Shaping a minibinder against a DUF302 domain

A site that mixes oily and polar groups poses a double problem: a binder must cover the hydrocarbon while offering new partners to any polar groups it takes away from water. The DUF302 domain-containing protein from a Campylobacterota bacterium presented such a surface, with aromatic and aliphatic side chains lying beside amides and charges.

The target's sequence was: MFKRFMVSILVISGTMLFAGNGIYKVSAKKDFSSALKSLTHTLDKQNLYIISKANISSTLKRMKNKLGADYNKQHFDSVTSIIFCNPFYANEVMNLDPDMMALCPLKIMLMEKNGKTTALFVLPTTHASKSSAKKVLKEIENKVKKALKSAGFK

The starting design, a helical minibinder of 75 residues, was: QATMLERMMFRMIINIMRKSGAPPADLERLEELAEAEDVKGVFDAFLRLKAERPPSGLDRNQQMSLPLIEEYIAQ

Predicted structure:
């Protein structure tokens, strides 16, 4: 009796270990400008529109002297977050589960080093397991992944 | 100058017409008007193209967006 119960517990624990941290990470052999141009176009085709950019690397570069030896130790050439949305998706998410608005607006972090740009995207559905907005958030997440793949990220 | 919402509507309009199979020349004209932020020009061209080639093949987001864009233009 207890031996079968212990096996069931281990299977459940193993399943939870594959949940990951919810960060989708893909790269393209493109510098930042080319990656941004391509991704802007492919996001647009998915009805996802860039509304703002936060240029982190330019802000840090202005602090270089104060940061000294701690400045940009990984040597990234560009670090910029792109913020994007679709107002009809935002309205749907808000109507279905207002707490999921904590995920809005969505963003992709673009980090370029030596002619290679990496995109980091926190998967909205990681936070939506019990949310009424789960299906809409999954639809948006699939569109973001499609846009990244179409822009040459893999 | 176009507002942020109007600039998003330009992109939605172009995507709706592309999905509906609009000729490349019509899409290029819409892109030119949108780049110039010519709000009336984009909306007039859209209404003409929509009358000539009714939107079709739209995804769920585009289907929900279309009547709201039309309502905005009518104001």
């Amino acid at each position: 009796m207890f031996k079968r119960f212990m096996v069931s517990i281990l299977v459940i624990s193993g399943t939870m270990l594959f949940a990951g941290n919810g960060i989708y990470k893909v790269s393209a052999k493109k510098d930042f400008s080319s990656a941004l141009k391509s991704l802007t176009h492919t996001l647009d085709k998915q009805n996802l529109y860039i509304i703002s950019k936060a240029n982190i690397s330019s802000t840090l570069k202005r602090m270089k002297n104060k940061l000294g030896a701690d400045y940009n130790k990984q040597h990234f050439d560009s670090v910029t977050s792109i913020i994007f949305c679709n107002p009809f998706y935002a309205n749907e998410v808000m109507n279905l589960d207002p707490d999921m608005m904590a995920l809005c607006p969505l963003k992709i972090m673009l980090m370029e080093k030596n002619g290679k740009t990496t995109a980091l995207f926190v998967l909205p559905t990681t936070h939506a397991s019990k949310s009424s907005a789960k299906k809409v958030l999954k639809e948006i997440e699939n569109k973001v992944k499609k846009a990244l793949k179409s822009a040459g990220f893999k | 100058q176009a507002t942020m919402l109007e600039r998003m509507m330009f992109r939605m309009i172009i995507n709706i017409m592309r999905k509906s199979g609009a000729p490349p020349a019509d899409l290029e004209r819409l892109e030119e008007l949108a780049e110039a932020e010519d709000v009336k020009g984009v909306f007039d061209a859209f209404l003409r193209l929509k009358a000539e080639r009714p939107p079709s093949g739209l995804d769920r987001n585009q289907q929900m967006s279309l009547p709201l864009i039309e309502e905005y233009i009518a104001q």

All structures and binding effects described here were predicted by computation, and none was measured in a laboratory.

In the starting model, the binder's first helix laid Met4, Met8 and Met12 over a patch formed by the target's strand residues Tyr49, Ile51 and Cys85 and its helical residues Pro87 and Phe88. The binder's Arg11 and Asn15 met the target's Asp44, while its fourth helix reached the region around the target's Phe88. A script chose the swaps, making each candidate from the working design, meaning the best found up to that point.

The first candidate carried tyrosine in place of Met12, in the binder's first helix, and the swap was expected to help. Methionine had rested against the target's Tyr49, Pro87 and Phe88. Tyrosine kept the contact with Phe88, touched the target's Asn47 and hydrogen-bonded to its Asn86. A ring tipped with a hydroxyl plausibly suited this border between oily and polar surface. The binder's Gln62 also gained a hydrogen bond to the target's Asn47, while the binder's Asn15 lost one. This candidate became the working design.

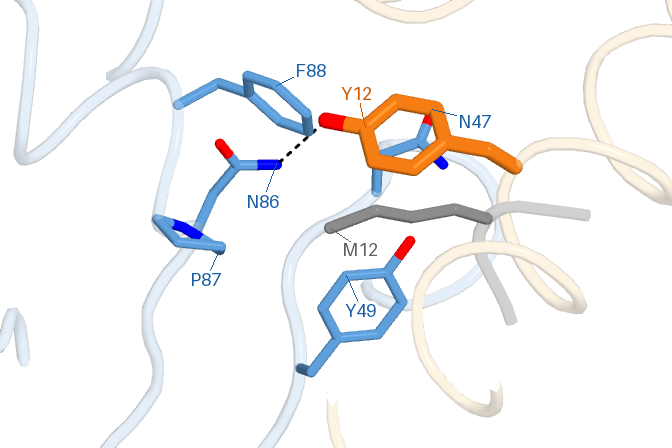
Tyrosine (new, orange) in place of Met12 (old, gray), with the target's Asn47, Tyr49, Asn86, Pro87 and Phe88 in blue. Each close-up shows one of several predicted models, with close polar atoms joined by dashes; the text counts only contacts that most of the models share.

Leucine in place of Met8 came next, together with aspartate in place of Tyr12. The pair was expected to help, and both swaps were kept. Met8 had by then been lying against the target's Pro87 and Phe88, whereas leucine met Tyr49 and Pro87. Aspartate preserved the hydrogen bond to the target's Asn86 and added bonds to Tyr49 through both side chain and backbone. Nearby, the binder's Leu5 and Met9 came into contact with the target's Pro87 and Phe88, respectively. Either the packing or the extra hydrogen bonds could have supplied the gain.

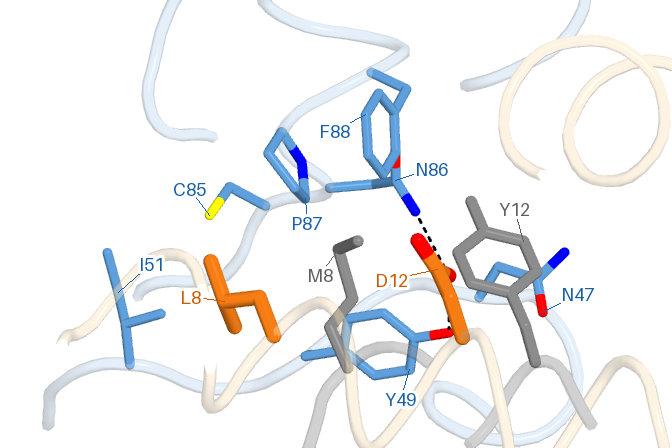
Aspartate in place of Tyr12 and leucine in place of Met8, beside target residues including Tyr49, Asn86, Pro87 and Phe88.

Methionine in place of Asp12, with alanine in place of Pro67 in the fourth helix, was expected to help as well. Methionine gave up the aspartate's hydrogen bonds for nonpolar contact with the target's Tyr49 and Pro87. The binder's Met4 settled against the target's Ile51, and the binder's Arg7 bonded to the backbone of that isoleucine. Position 67 had no lasting contact before or after, but proline lacks the backbone hydrogen that helices use, so alanine may have steadied the fold. Both swaps were carried forward, their separate effects unknown.

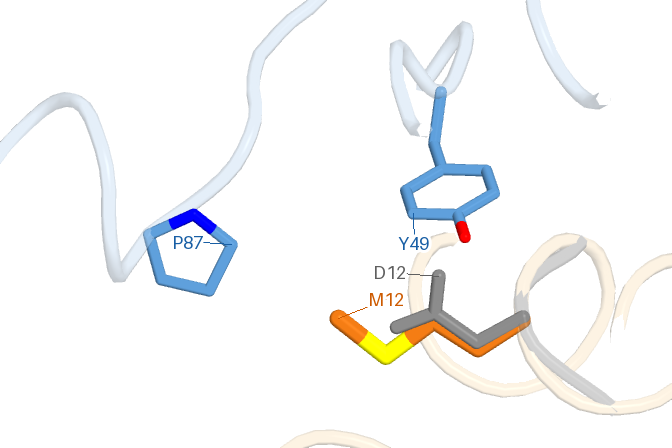
Methionine in place of Asp12 near the target's Tyr49 and Pro87, with the old binder laid onto the new pose.

Leucine in place of Arg11 and lysine in place of Glu52 were together expected to hurt badly, and were dropped. Arginine had lain along the target's Tyr49 and Asp44, forming a salt bridge with the latter. Leucine kept only the tyrosine contact, and the binder also lost hydrogen bonds to the target's His41 and Ile51 backbone. Since position 52, in the binder's third helix, had no steady partner on the target, the missing charge pair was the likelier cause.

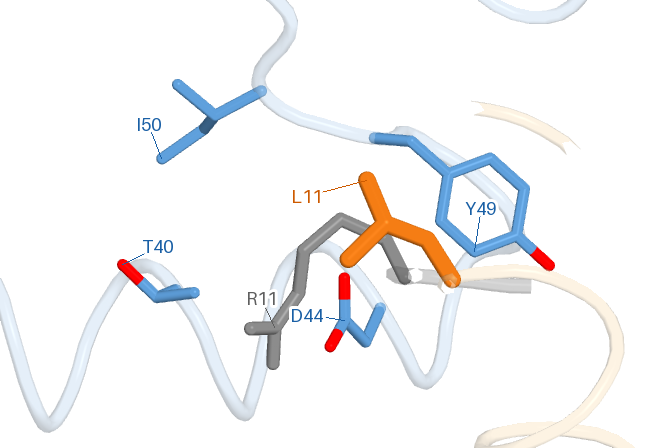
Leucine in place of Arg11, with the target's Thr40, Asp44, Tyr49 and Ile50.

Another candidate put phenylalanine in place of Leu8 and arginine in place of Ser65. It was expected to hurt severely and was set aside. Leucine had nestled among the target's Tyr49, Ile51 and Pro87, while serine, in the fourth helix, had only grazed the target's Phe88. Two larger side chains might have crowded the interface, but the altered binder could not be placed reliably enough to tell.

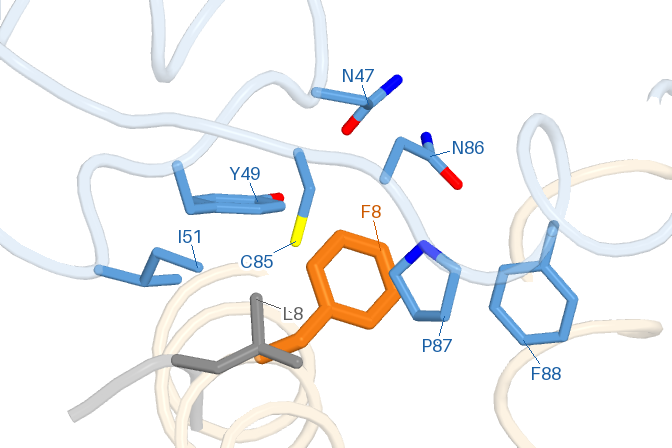
Phenylalanine in place of Leu8, among target residues including Tyr49, Ile51, Cys85 and Pro87.

With alanine in place of Asn61 and methionine in place of Ser65, both in the fourth helix, binding was expected to suffer greatly. The asparagine had touched the target's Asn47 and hydrogen-bonded to its Asn86, a bond that alanine's methyl group could not make. No dependable arrangement of the complex emerged, so that loss could not be weighed against methionine's added bulk. The working design stood.

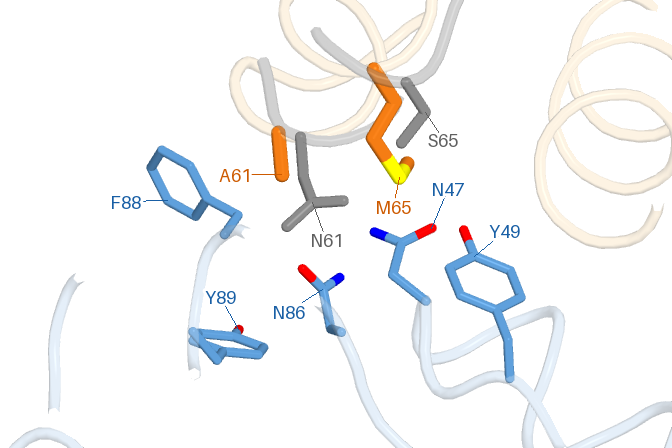
Alanine in place of Asn61 and methionine in place of Ser65, with the target's Asn47, Tyr49, Asn86, Phe88 and Tyr89.

Isoleucine in place of Met64, a single swap in the same helix, was expected to hurt and was not kept. Both side chains leaned on the target's Phe88, and the binder's Asn61 gained a contact with that ring, so the contacts did not explain the decline. Flexible methionine may have fitted the ring better than isoleucine, which branches close to the backbone.

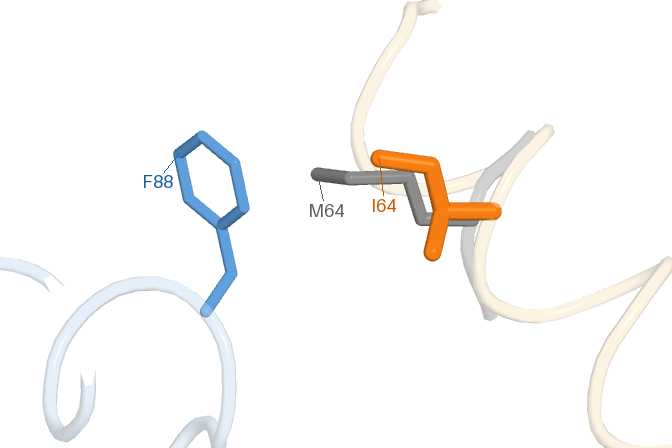
Isoleucine in place of Met64, beside the target's Phe88.

Histidine in place of Leu8 was expected to hurt a great deal. Leucine's contacts with the target's Tyr49, Ile51 and Pro87 gave way to a complex too uncertain to interpret, and the swap was discarded. Because it came alone, it showed that position 8 was sensitive in its own right. A rigid ring whose nitrogens need hydrogen-bond partners was probably a poor match for this oily patch.

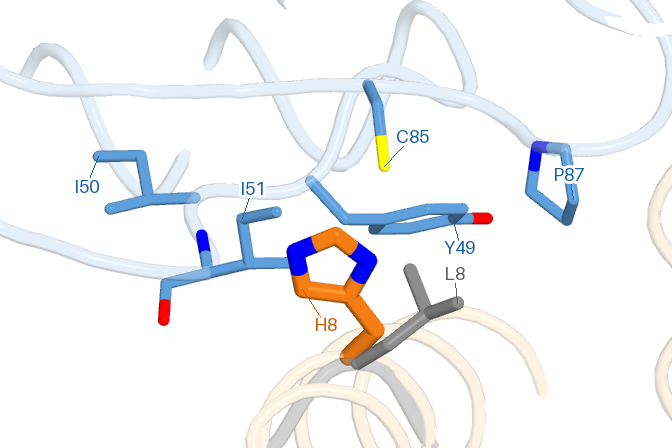
Histidine in place of Leu8, laid onto the earlier design's pose, with the target's Tyr49, Ile50, Ile51, Cys85 and Pro87.

The next candidate combined glutamate in place of Asp59, in a binder loop, with phenylalanine in place of Met64. These were expected to hurt considerably, and neither was retained. The longer acid still hydrogen-bonded to the target's Asn47, and the new ring still met the target's Phe88. With the partners unchanged, the contacts offered no reason for so large a loss.

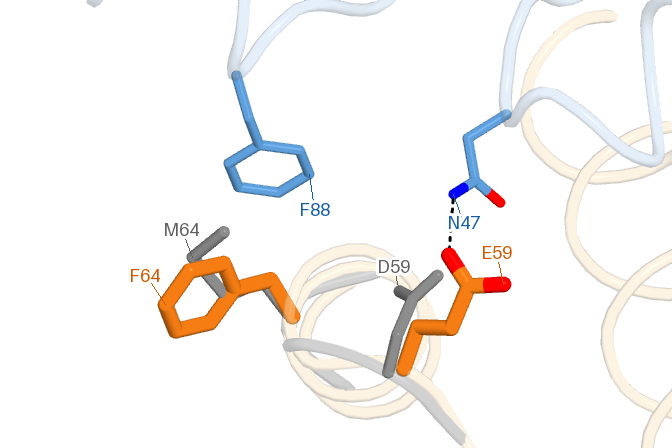
Glutamate in place of Asp59 and phenylalanine in place of Met64, with the target's Asn47 and Phe88.

Glutamate in place of Leu5, near the beginning of the first helix, was expected to help, and it entered the working design. Leucine no longer had a steady contact with the target at this stage, and glutamate made none, so any benefit was presumably indirect. Glutamate tolerates water better than leucine does, and a negative charge near a helix's amino end often stabilizes it.

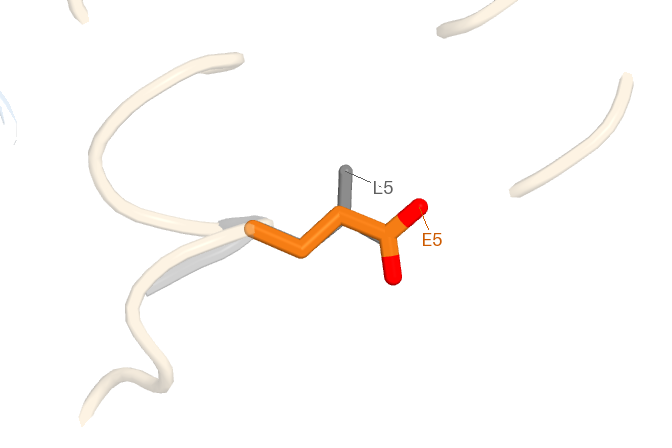
Glutamate in place of Leu5, with no target residue close enough to be drawn.

Phenylalanine in place of Met12 was expected to hurt sharply, so methionine stayed. It had covered the target's Tyr49 and Pro87, whereas the variant found no convincing position on the target. Ring size alone was an inadequate explanation, since tyrosine had been favored here earlier. Tyrosine and aspartate had both bonded to the target's Asn86, and methionine could flex, so phenylalanine perhaps lacked either way of fitting in. The surrounding binder had also changed since the tyrosine swap.

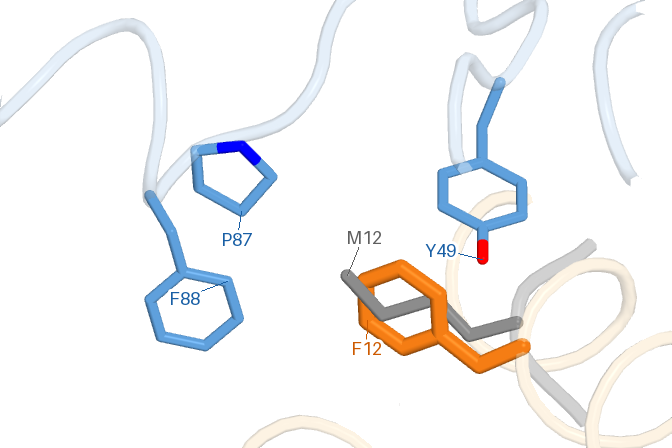
Phenylalanine in place of Met12, with the target's Tyr49, Pro87 and Phe88.

Tyrosine in place of Asn15 was paired with glutamine in place of Asn61, a combination expected to hurt heavily. From the first helix, Asn15 had hydrogen-bonded to the target's Asn47, Tyr49 and Asp44 backbone. Tyrosine made none of those bonds and simply rested on the target's Asp44 and Lys45. Glutamine kept the bond to the target's Asn86, although its packing moved from Asn47 and Tyr89 to Phe88. The broken network at position 15 seemed the likelier cause, and neither swap was adopted.

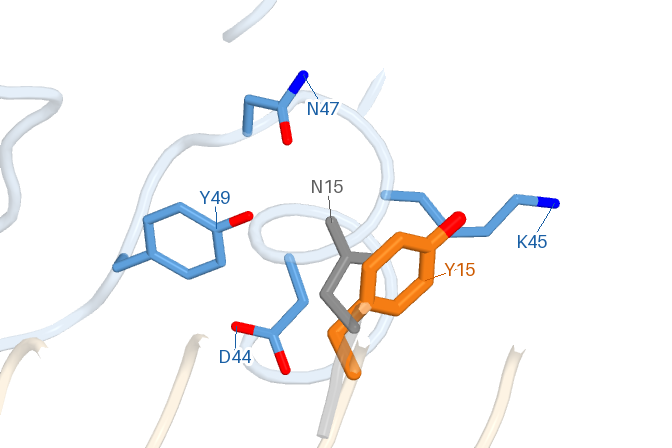
Tyrosine in place of Asn15, with the target's Asp44, Lys45, Asn47 and Tyr49.

Leucines in place of both Arg7 and Arg18, in the first helix, were expected to hurt and were left behind. At position 7, a hydrogen bond to the backbone of the target's Ile51 became a plain packing contact. At position 18, either side chain lay against the target's Lys45. The lost backbone bond offered one explanation, though removing two positive charges could also have mattered.

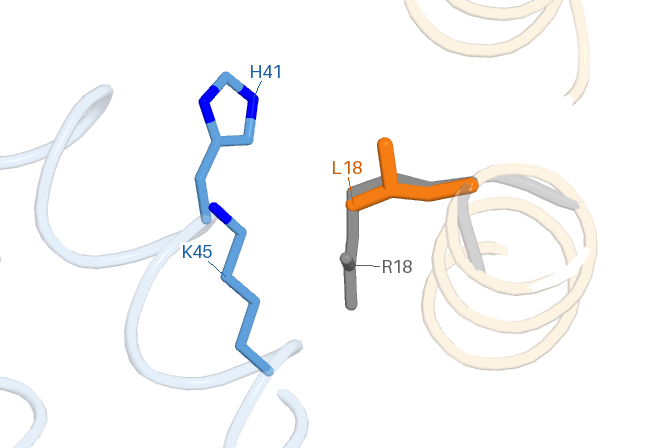
Leucine in place of Arg18, near the target's His41 and Lys45.

Methionine in place of Leu8, with glycine in place of Ser65, was expected to make little difference, and the working design was unchanged. Methionine reached the same target residues as leucine, namely Tyr49, Ile51 and Pro87, and glycine, like serine, hardly brushed the target's Phe88. Unless the two effects cancelled, position 8 appeared to accept either of these similarly sized, nonaromatic hydrophobes.

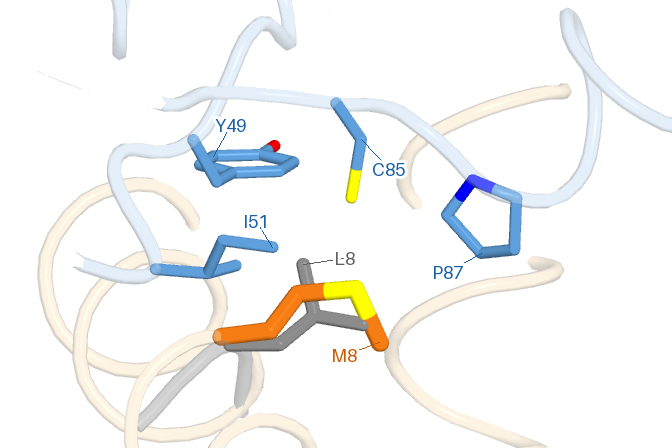
Methionine in place of Leu8, with the target's Tyr49, Ile51, Cys85 and Pro87.

Serine in place of Asn15, tried alone, was expected to hurt. It retained the bond to the target's Asp44 backbone and the packing against Asp44 and Tyr49, but lost the bonds to Asn47 and Tyr49. The binder's Gln62 also let go of the target's Asn47. A short hydroxyl apparently could not span the partners reached by an amide, which donates and accepts hydrogen bonds through separate atoms. Asparagine remained.

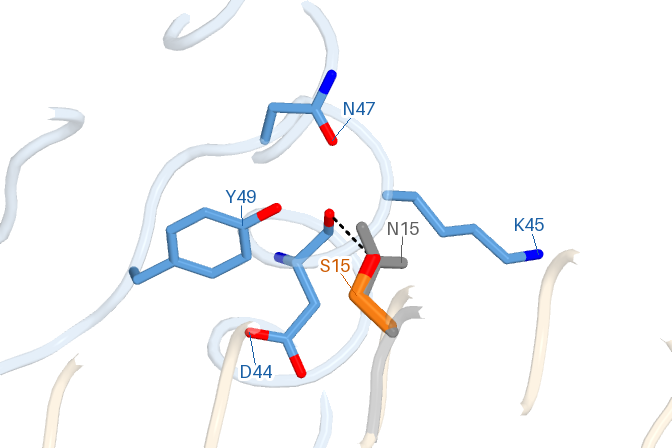
Serine in place of Asn15, with the target's Asp44, Lys45, Asn47 and Tyr49.

A candidate with glutamate in place of Arg7 and lysine in place of Leu8 was expected to hurt severely, and went no further. Arginine had bonded to the target's Ile51 backbone, and leucine had sat among Tyr49, Ile51 and Pro87. The new complex was modelled too unreliably to show what replaced those contacts. Lysine may have resisted burying its charge in the oily patch, and glutamate's carboxylate could not donate a hydrogen bond as arginine could.

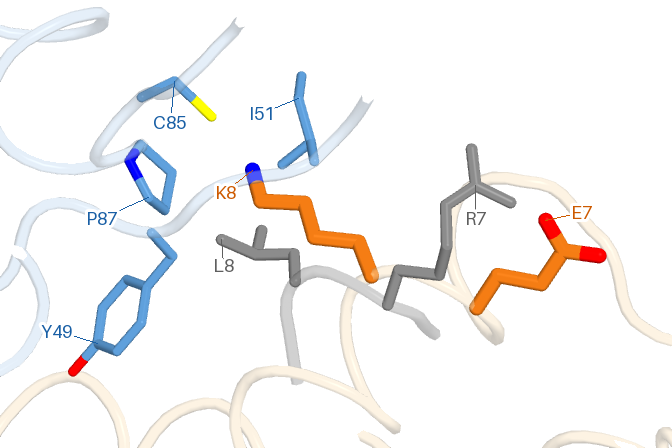
Lysine in place of Leu8 and glutamate in place of Arg7, with the target's Tyr49, Ile51, Cys85 and Pro87.

Glutamine in place of Arg11 was expected to hurt greatly and was rejected. Like leucine before it, glutamine touched the target's Tyr49 but lost both the packing and the salt bridge with Asp44. The binder's Gln62 again parted from the target's Asn47. This lone swap established the arginine's importance in the predictions and suggested that polarity could not substitute for its charge and reach.

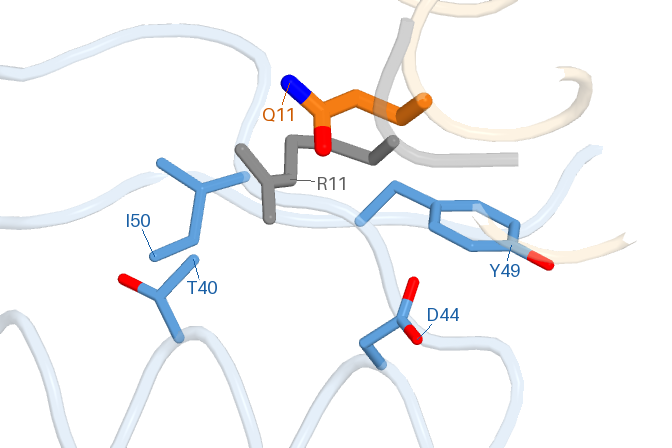
Glutamine in place of Arg11, with the target's Thr40, Asp44, Tyr49 and Ile50.

Phenylalanine in place of Asn15, joined by aspartate in place of Ser65, was expected to hurt badly, and neither swap was kept. The ring lay on the target's Asp44 and Lys45, as tyrosine had, with none of asparagine's hydrogen bonds. Aspartate exchanged serine's faint contact with the target's Phe88 for packing and a hydrogen bond with Tyr49, but the binder's Asp59 and Asn61 lost their hold on the target's Asn47. The new bond apparently could not make up for the disrupted polar network.

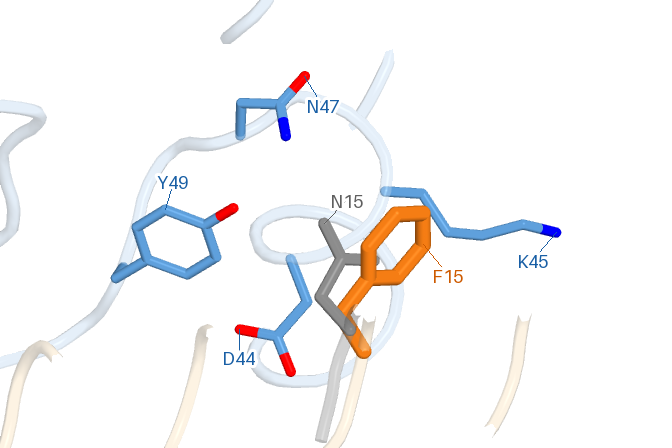
Phenylalanine in place of Asn15, with the target's Asp44, Lys45, Asn47 and Tyr49.

The best design overall carried glutamate in place of Leu5, leucine in place of Met8 and alanine in place of Pro67, with position 12 back at its original methionine. It was predicted to bind far better than the starting design, and its interface was modelled with confidence.

Its sequence was: QATMEERLMFRMIINIMRKSGAPPADLERLEELAEAEDVKGVFDAFLRLKAERPPSGLDRNQQMSLALIEEYIAQ

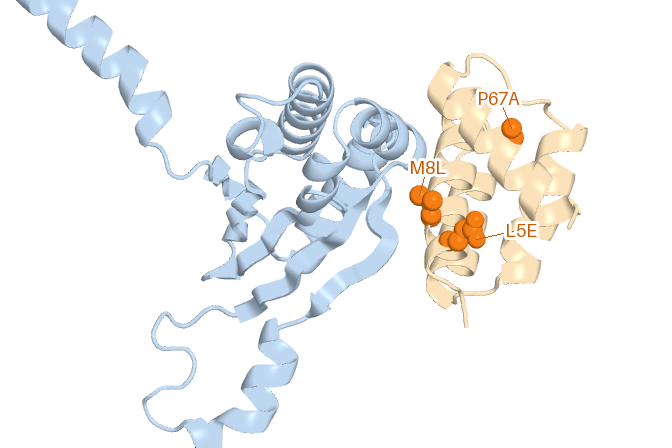
The whole final complex, with the target in pale blue, the binder in pale orange and the side chains that differ from the start as orange spheres.

The predictions favored a binder whose first helix covered the target's oily patch and paired with its polar rim. Position 8 did best with leucine or methionine against the target's Tyr49, Ile51 and Pro87, and candidates with a ring or a charge there fared poorly. At position 12, methionine was retained, and tyrosine and aspartate, both bonded to the target's Asn86, had served in earlier designs, but phenylalanine was disfavored. On the rim, the preferred binder residues were Arg11, for its salt bridge with the target's Asp44, and Asn15, for hydrogen bonds that serine and the aromatic rings did not reproduce. Neutral replacements for Arg11 were costly. Paired swaps supported keeping the binder's Arg7 and Asn61, though less conclusively. In the fourth helix, the predictions favored flexible Met64 beside the target's Phe88, and only candidates with a small residue at position 65 held up, although that position was never changed alone. Away from the contacts, they favored glutamate over leucine at position 5.